# Mutating a minibinder against a BolA family regulator

The target was a BolA family transcriptional regulator from Pseudomonadota, possibly a single domain of the protein.

Target sequence: MHPDEIKKMIESNIPDSEVVVTGDGRHFEATVISSLFEGMSLLARQRHVYGTLGDNIHNGNIHALSIKAKTPSDRT

Starting binder sequence: SFSIEDLAEEILKLIEELLKEMGEKIYLDPKVYEASEVLEFAEEVIEEAKNKGNLSEKTKEIIEKLEDLMEELKEAAEEEQ

In silico complex, binder last:
Amino acid sequence: MHPDEIKKMIESNIPDSEVVVTGDGRHFEATVISSLFEGMSLLARQRHVYGTLGDNIHNGNIHALSIKAKTPSDRT
Amino acid sequence: SFSIEDLAEEILKLIEELLKEMGEKIYLDPKVYEASEVLEFAEEVIEEAKNKGNLSEKTKEIIEKLEDLMEELKEAAEEEQ
Repeated sequence: MHPDEIKKMIESNIPDSEVVVTGDGRHFEATVISSLFEGMSLLARQRHVYGTLGDNIHNGNIHALSIKAKTPSDRT
Repeated sequence: SFSIEDLAEEILKLIEELLKEMGEKIYLDPKVYEASEVLEFAEEVIEEAKNKGNLSEKTKEIIEKLEDLMEELKEAAEEEQ
């Protein structure tokens, strides 16, 4: 799977987010900045981003996804 | 010997195993999280697992190891202050 595909899935399901995805086709790193995460626990943020990817986590299309889920105020 | 970073990494691995026992596949990168954040993950997932009930022997073992390592991490973090 290409990092751009992961980026599009996240952006489509978290409007007005800033999303950067890198990776080698097996291990991926995503930074997701959205005000949606305000008031969410770290685990809730992980689950929310993982939920945008549909079956791609469970069927193995995405092996490992490292997520930095931040609010705009956390950017600094 | 066990550093704060080594304890945190081991705790994150056990959280991933616990989530897997609960039917979730989530990777938690040790390079992304501070010790306090690792403890926050652990507390939330343990509480969730205990609230479901009917824990397997494997799940009970994971929780016990997590609780022991969490105490060690809290103590190590306090010693740094």

All structures and changes in binding described here were predicted by computation, and none was confirmed by measurement.

## 1. V32N

With V32N, the binder was predicted to bind the target better. Valine at this loop position had only rested against target K68. Asparagine kept that contact and added hydrogen bonds to target S66 and the backbone of I67, while binder Y27 lost touch with target A64. A small amide probably suited this target strand because it could satisfy exposed polar groups, which valine cannot do. This variant became the working design.

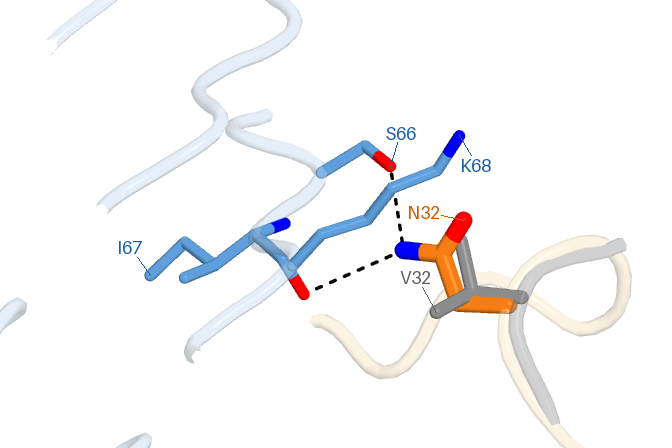
V32N beside target S66, I67 and K68, with the old side chain in gray, the new one in orange and target residues in blue. Throughout, dashed lines are the polar contacts of just the one model drawn; the text counts only contacts that most of the models share.

## 2. E24D/Y33V/E40A/V45W

The modelled interaction of E24D/Y33V/E40A/V45W was far weaker than that of the working design, and no reliable complex emerged. Binder E24 had formed a salt bridge with target R47, Y33 had hydrogen-bonded to target Q46, and E40 and V45 had touched target L42 and L43, respectively. A shortened acid, a missing hydroxyl or a bulky tryptophan could each have hurt, but their effects were inseparable. The variant was discarded.

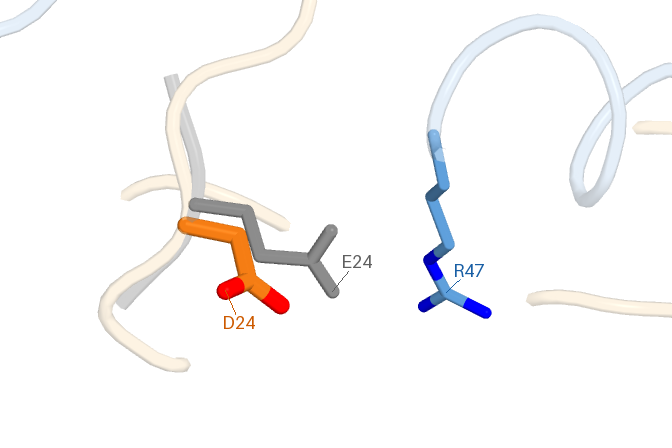
E24D near target R47, with the variant laid onto the earlier design's pose.

## 3. E24V

E24V was predicted to leave the binder holding the target much less tightly. Valine, short and uncharged, only grazed target R47, so the salt bridge disappeared. Binder D29 also lost its hydrogen bond to target S66. New contacts from binder I26 to target Q46 and binder Y27 to target L65 evidently did not compensate. This single mutation suggested that the charge pair helped anchor the loop, and E24 was retained.

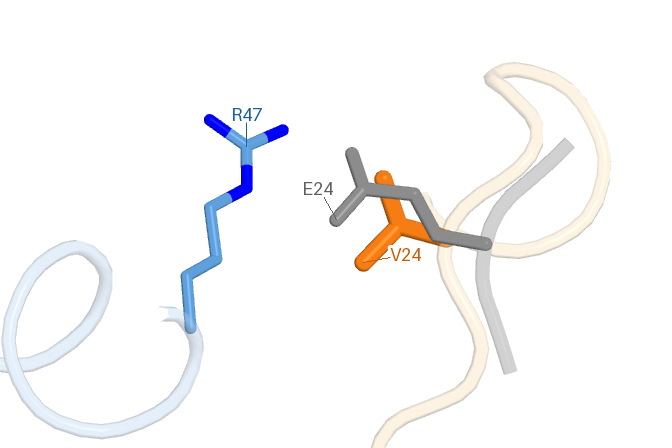
E24V beside target R47.

## 4. F41R

For F41R, the prediction was a large reduction in binding. Phenylalanine in the binder's second helix had lain against target L42, L43 and Q46, whereas arginine reached only the leucines. Binder L28, E40 and V45 also lost their target contacts, although binder K31 gained a salt bridge with target E29. A charged group was probably a poor partner for this hydrophobic patch, and the mutation was dropped.

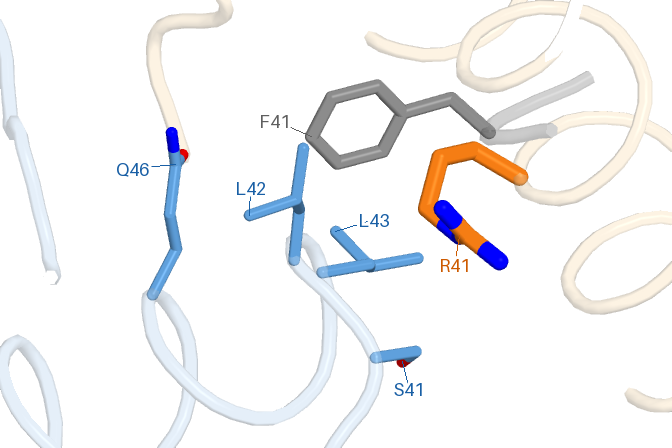
F41R among target S41, L42, L43 and Q46.

## 5. L19F/E24L/E40R/E44D

Given L19F/E24L/E40R/E44D, the binder was expected to bind far worse, and it could not be placed on the target with confidence. Binder L19 had been marginal to the interface, E40 had touched target L42, and E44 had hydrogen-bonded to target S41 while lying against L43. E24L removed the acid facing target R47, echoing E24V, but any of the other mutations might have contributed. None was kept.

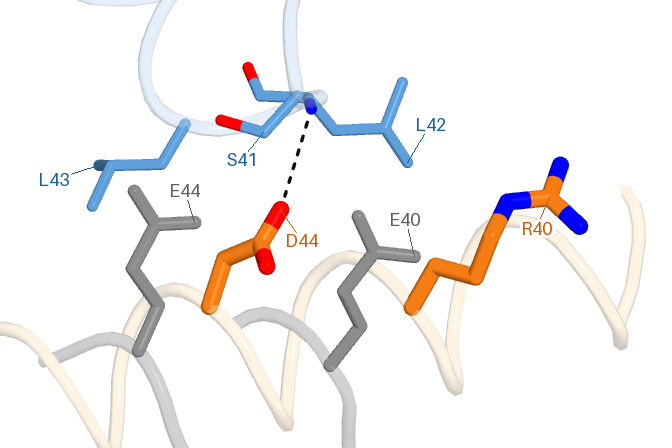
E44D and E40R near target S41, L42 and L43.

## 6. F41I

The F41I variant gained predicted strength over the working design. Isoleucine kept the contacts with target L42 and L43 but gave up Q46, and binder E40 no longer touched target L42. Arginine had lost the same contacts, so those losses alone were unlikely to explain its poor result. A compact, branched hydrocarbon may simply have fitted the leucines better than either a ring or a charge, although no new contact showed this. F41I joined V32N in the working design.

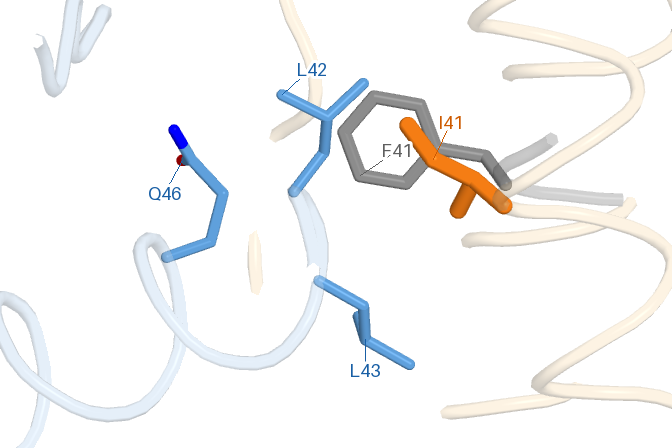
F41I beside target L42, L43 and Q46.

## 7. I26M/Y33W/E37W/E44M

In the model, I26M/Y33W/E37W/E44M left the binder far less able to hold the target, with no dependable bound arrangement. Binder I26 had nestled against target R47 and Y50, while Y33 and E37 had met target L42. The mutations removed the groups with which Y33 and E44 had hydrogen-bonded to target Q46 and S41. Lost polar bonds and crowding by tryptophan were both plausible causes, and the variant was set aside.

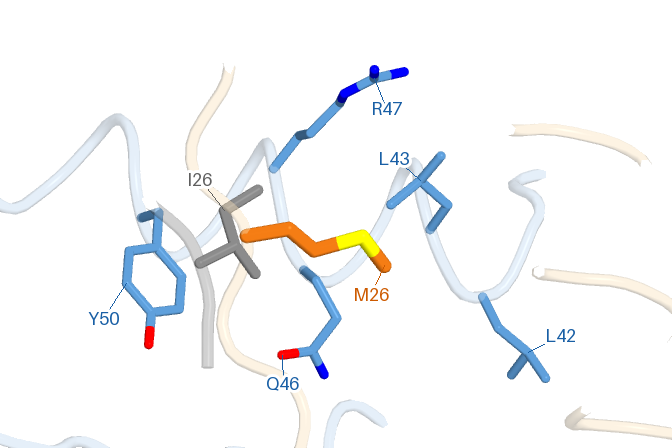
I26M near target Q46, R47 and Y50, with the variant laid onto the earlier design's pose.

## 8. Y27Q/L28E/V45L/E48Q

The predicted verdict on Y27Q/L28E/V45L/E48Q was greatly reduced binding, again without a trustworthy complex. Binder Y27 and L28 had lain against target S66 and Q46, and V45 against target L43. Binder E48 had formed a salt bridge with target R47, which neutral glutamine could not reproduce. That loss or the more polar loop might have been responsible. The working design stood.

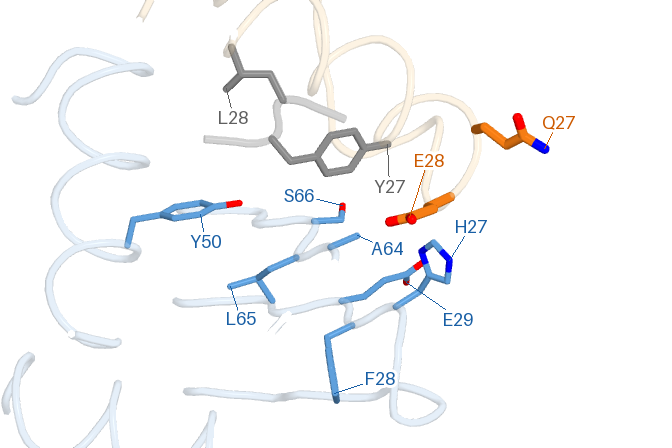
Y27Q and L28E near target Y50, A64, L65 and S66, with the variant laid onto the earlier design's pose.

## 9. K52A

With K52A, the binder was predicted to bind about equally well. Neither lysine nor alanine at this position in the second helix made lasting contact with the target, which probably explained the tolerance. The mutation was not carried forward.

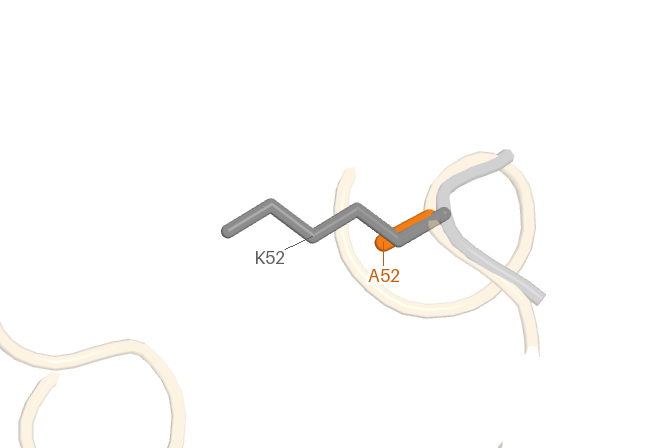
K52A, with no target residue close enough to be drawn.

## 10. E9K

The E9K variant kept roughly the computed binding strength of the working design. This position in the binder's first helix did not engage the target with either side chain, so even a reversal of charge appeared to matter little. E9 stayed.

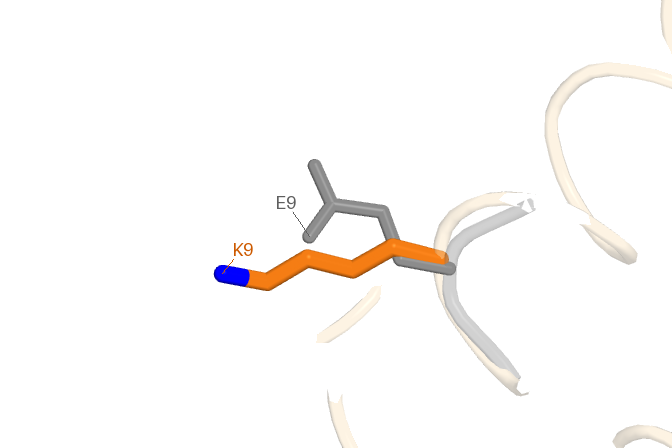
E9K, with no target residue near enough to be shown.

## 11. Y27I

Y27I was expected to leave the binder attached less tightly. The loop's backbone hydrogen bond to target Y50 survived, as it did not require a particular side chain. Isoleucine, however, touched target A64 where tyrosine had lain against S66. The longer, flat ring probably covered this strand better, and tyrosine was retained.

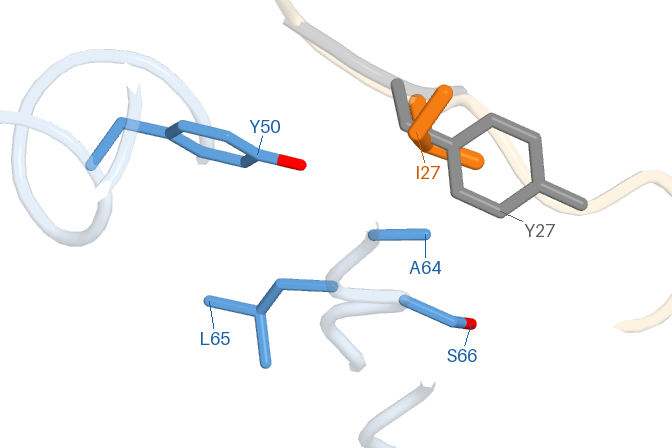
Y27I beside target Y50, A64, L65 and S66.

## 12. Y27P/L28I/N32Y/I41V

For Y27P/L28I/N32Y/I41V, the prediction was a steep fall in binding. Binder Y32 hydrogen-bonded to target E29 and lay against S66 and I67, but lacked asparagine's hydrogen bonds to them. Binder P27 kept the backbone bond to target Y50 but left S66, I28 no longer met target Q46, and V41 retained only target L42. Binder Y33 gained a bond to the target I67 backbone, and binder I26 a contact with target Q46. Losing N32 plausibly contributed, though it was not tested alone here. The variant was rejected.

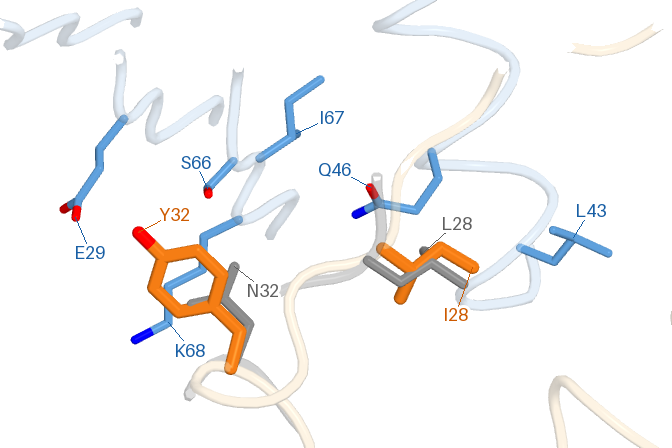
N32Y and L28I near target E29, Q46, S66, I67 and K68.

## 13. E24H/K25E/L28R/Y33L

Carrying E24H/K25E/L28R/Y33L, the binder was predicted to bind much worse, and its position on the target was uncertain. These loop mutations removed the acid paired with target R47 and the hydroxyl bonded to target Q46. They also reversed a charge beside target I57 and introduced one beside Q46. The result was consistent with a need for binder E24 and Y33 without isolating either, and nothing was adopted.

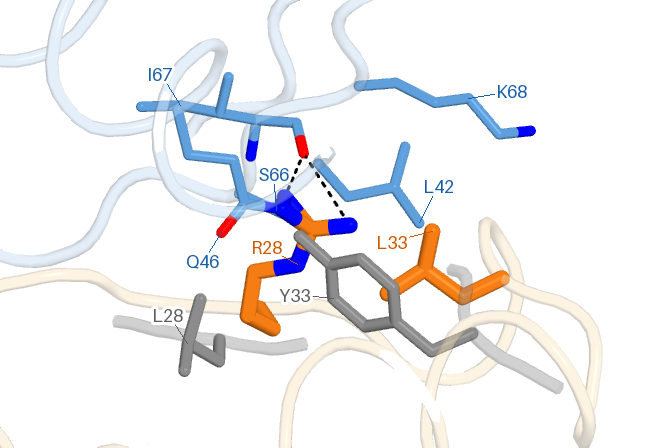
L28R and Y33L near target L42, Q46, S66, I67 and K68.

## 14. E37D

The modelled interaction of E37D was about as strong as that of the working design. Like glutamate, the shorter aspartate in the second helix rested against target L42. This contact apparently did not need the extra methylene group. With no clear gain, E37 remained.

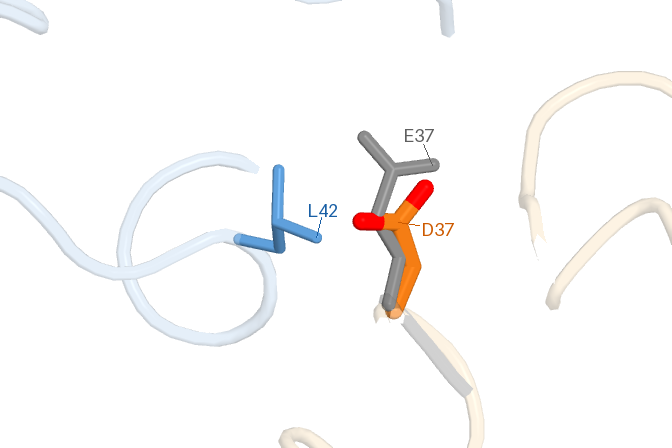
E37D beside target L42.

## 15. K25I/L28F/D29Q/E37D

K25I/L28F/D29Q/E37D was predicted to loosen the binder's hold. Binder I25, F28 and D37 preserved the contacts with target I57, Q46 and L42, respectively. Binder Q29 still touched target S66 but lacked aspartate's hydrogen bond. Binder Y27 left target S66 while gaining a backbone bond to Q46, and binder I41 left target L43. Because E37D alone had been neutral, the loop mutations were the likelier cause, perhaps through a poorer grip on S66. The variant was discarded.

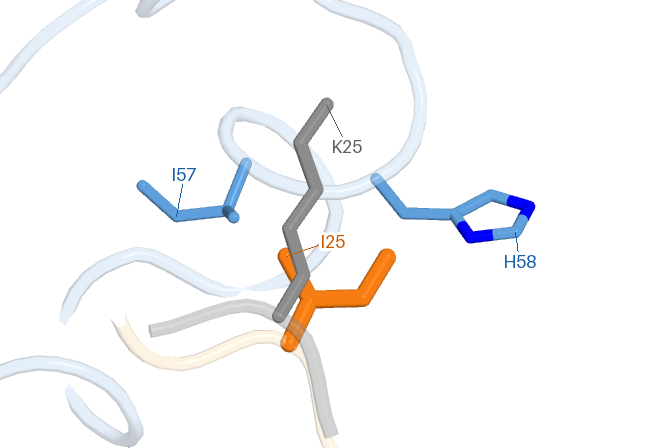
K25I near target I57 and H58.

## 16. S3R/I15A/E43R/E48D

The predicted effect of S3R/I15A/E43R/E48D was enhanced binding. Binder positions 3 and 15 in the first helix and 43 in the second had no persistent target contact before or after. Binder D48 preserved glutamate's salt bridge with target R47, while binder L28 lost target Q46 and binder I41 lost target L43. The contacts did not explain the gain, and no single mutation could be credited. All four entered the working design.

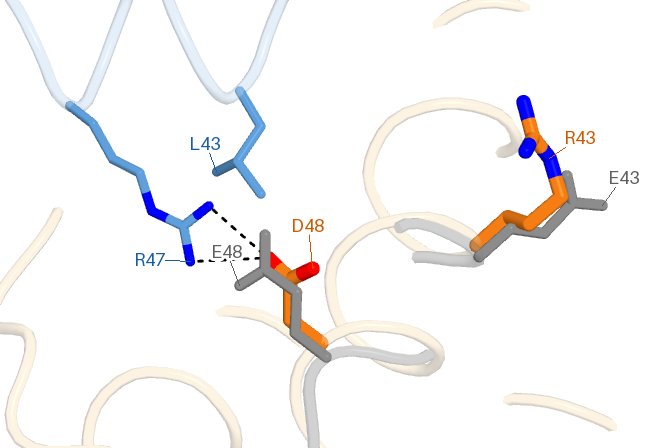
E48D and E43R near target L43 and R47.

## 17. K25I/D29G/V45A/A77V

With K25I/D29G/V45A/A77V, the binder was expected to bind far worse. Binder I25 still met target I57, and position 77 in the third helix stayed clear of the interface. However, G29 lost the hydrogen bond to target S66, and A45 scarcely reached target L43. Binder Y27 and L28 picked up contacts with target L65 and Q46, and binder E44 gained a salt bridge with target R47. These probably could not offset the trimmed side chains and a more flexible loop. The variant was dropped.

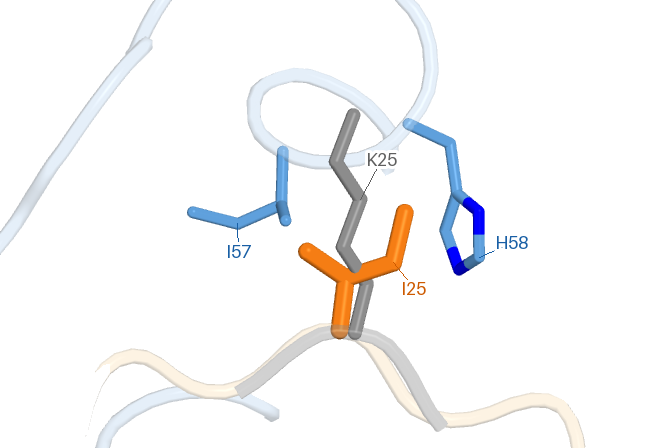
K25I beside target I57 and H58.

## 18. L19Q

The L19Q variant lost predicted strength against the working design. Both leucine and glutamine only brushed target L43 and R47, so direct contacts offered little explanation. Leucine in the first helix may have supported the binder's own hydrophobic core and thereby positioned the binding surface. L19 was kept.

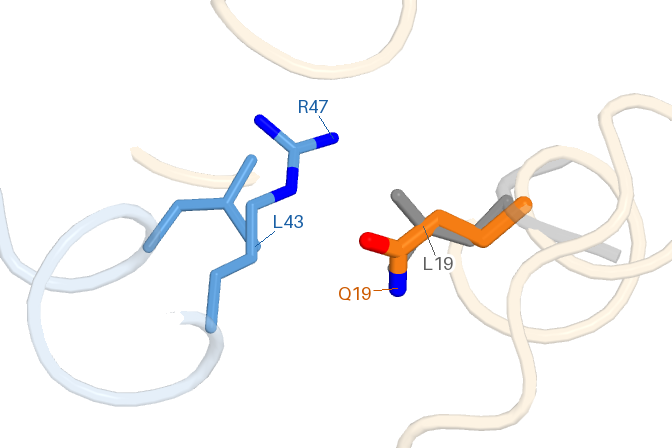
L19Q near target L43 and R47.

## The resulting design

The best design was variant 16, carrying S3R/I15A/V32N/F41I/E43R/E48D relative to the start. It was predicted to bind far better than the starting binder, and its interface was modelled with confidence.

Final binder sequence: SFRIEDLAEEILKLAEELLKEMGEKIYLDPKNYEASEVLEIAREVIEDAKNKGNLSEKTKEIIEKLEDLMEELKEAAEEEQ

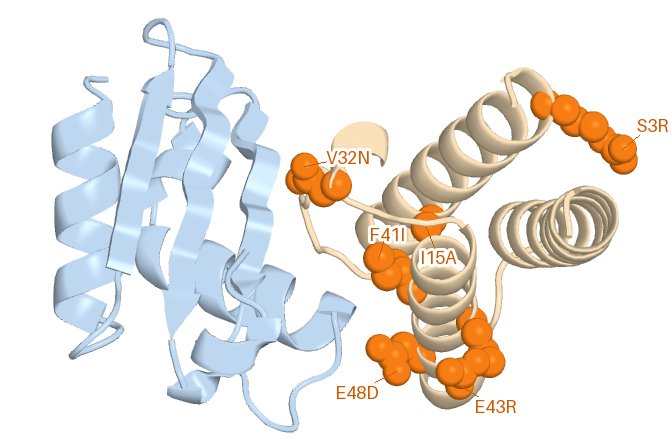
The whole final complex, with the target in pale blue, the binder in pale orange and side chains that differ from the start as orange spheres.

## What the predictions favored

Along the target strand carrying S66, I67 and K68, the predictions favored small hydrogen-bonding side chains, N32 and probably D29, together with the ring of binder Y27. At target R47 they favored acids: glutamate at binder position 24, with either glutamate or aspartate serving at 48. Against target L42 and L43 they favored compact hydrophobic residues, clearly I41 and more tentatively V45.

Binder I26 against target R47 and Y50, Y33 bonded to target Q46, and E44 bonded to target S41 also carried the interface, although none was mutated alone. Binder L19 was worth keeping despite its scant contact, whereas positions 9, 37 and 52 tolerated the mutations tried singly.

The predictions argued against removing the charge at binder position 24, placing arginine against the leucine patch, or giving up the loop's hold on target S66. Every variant that changed four residues at or near the interface at once was predicted to bind worse.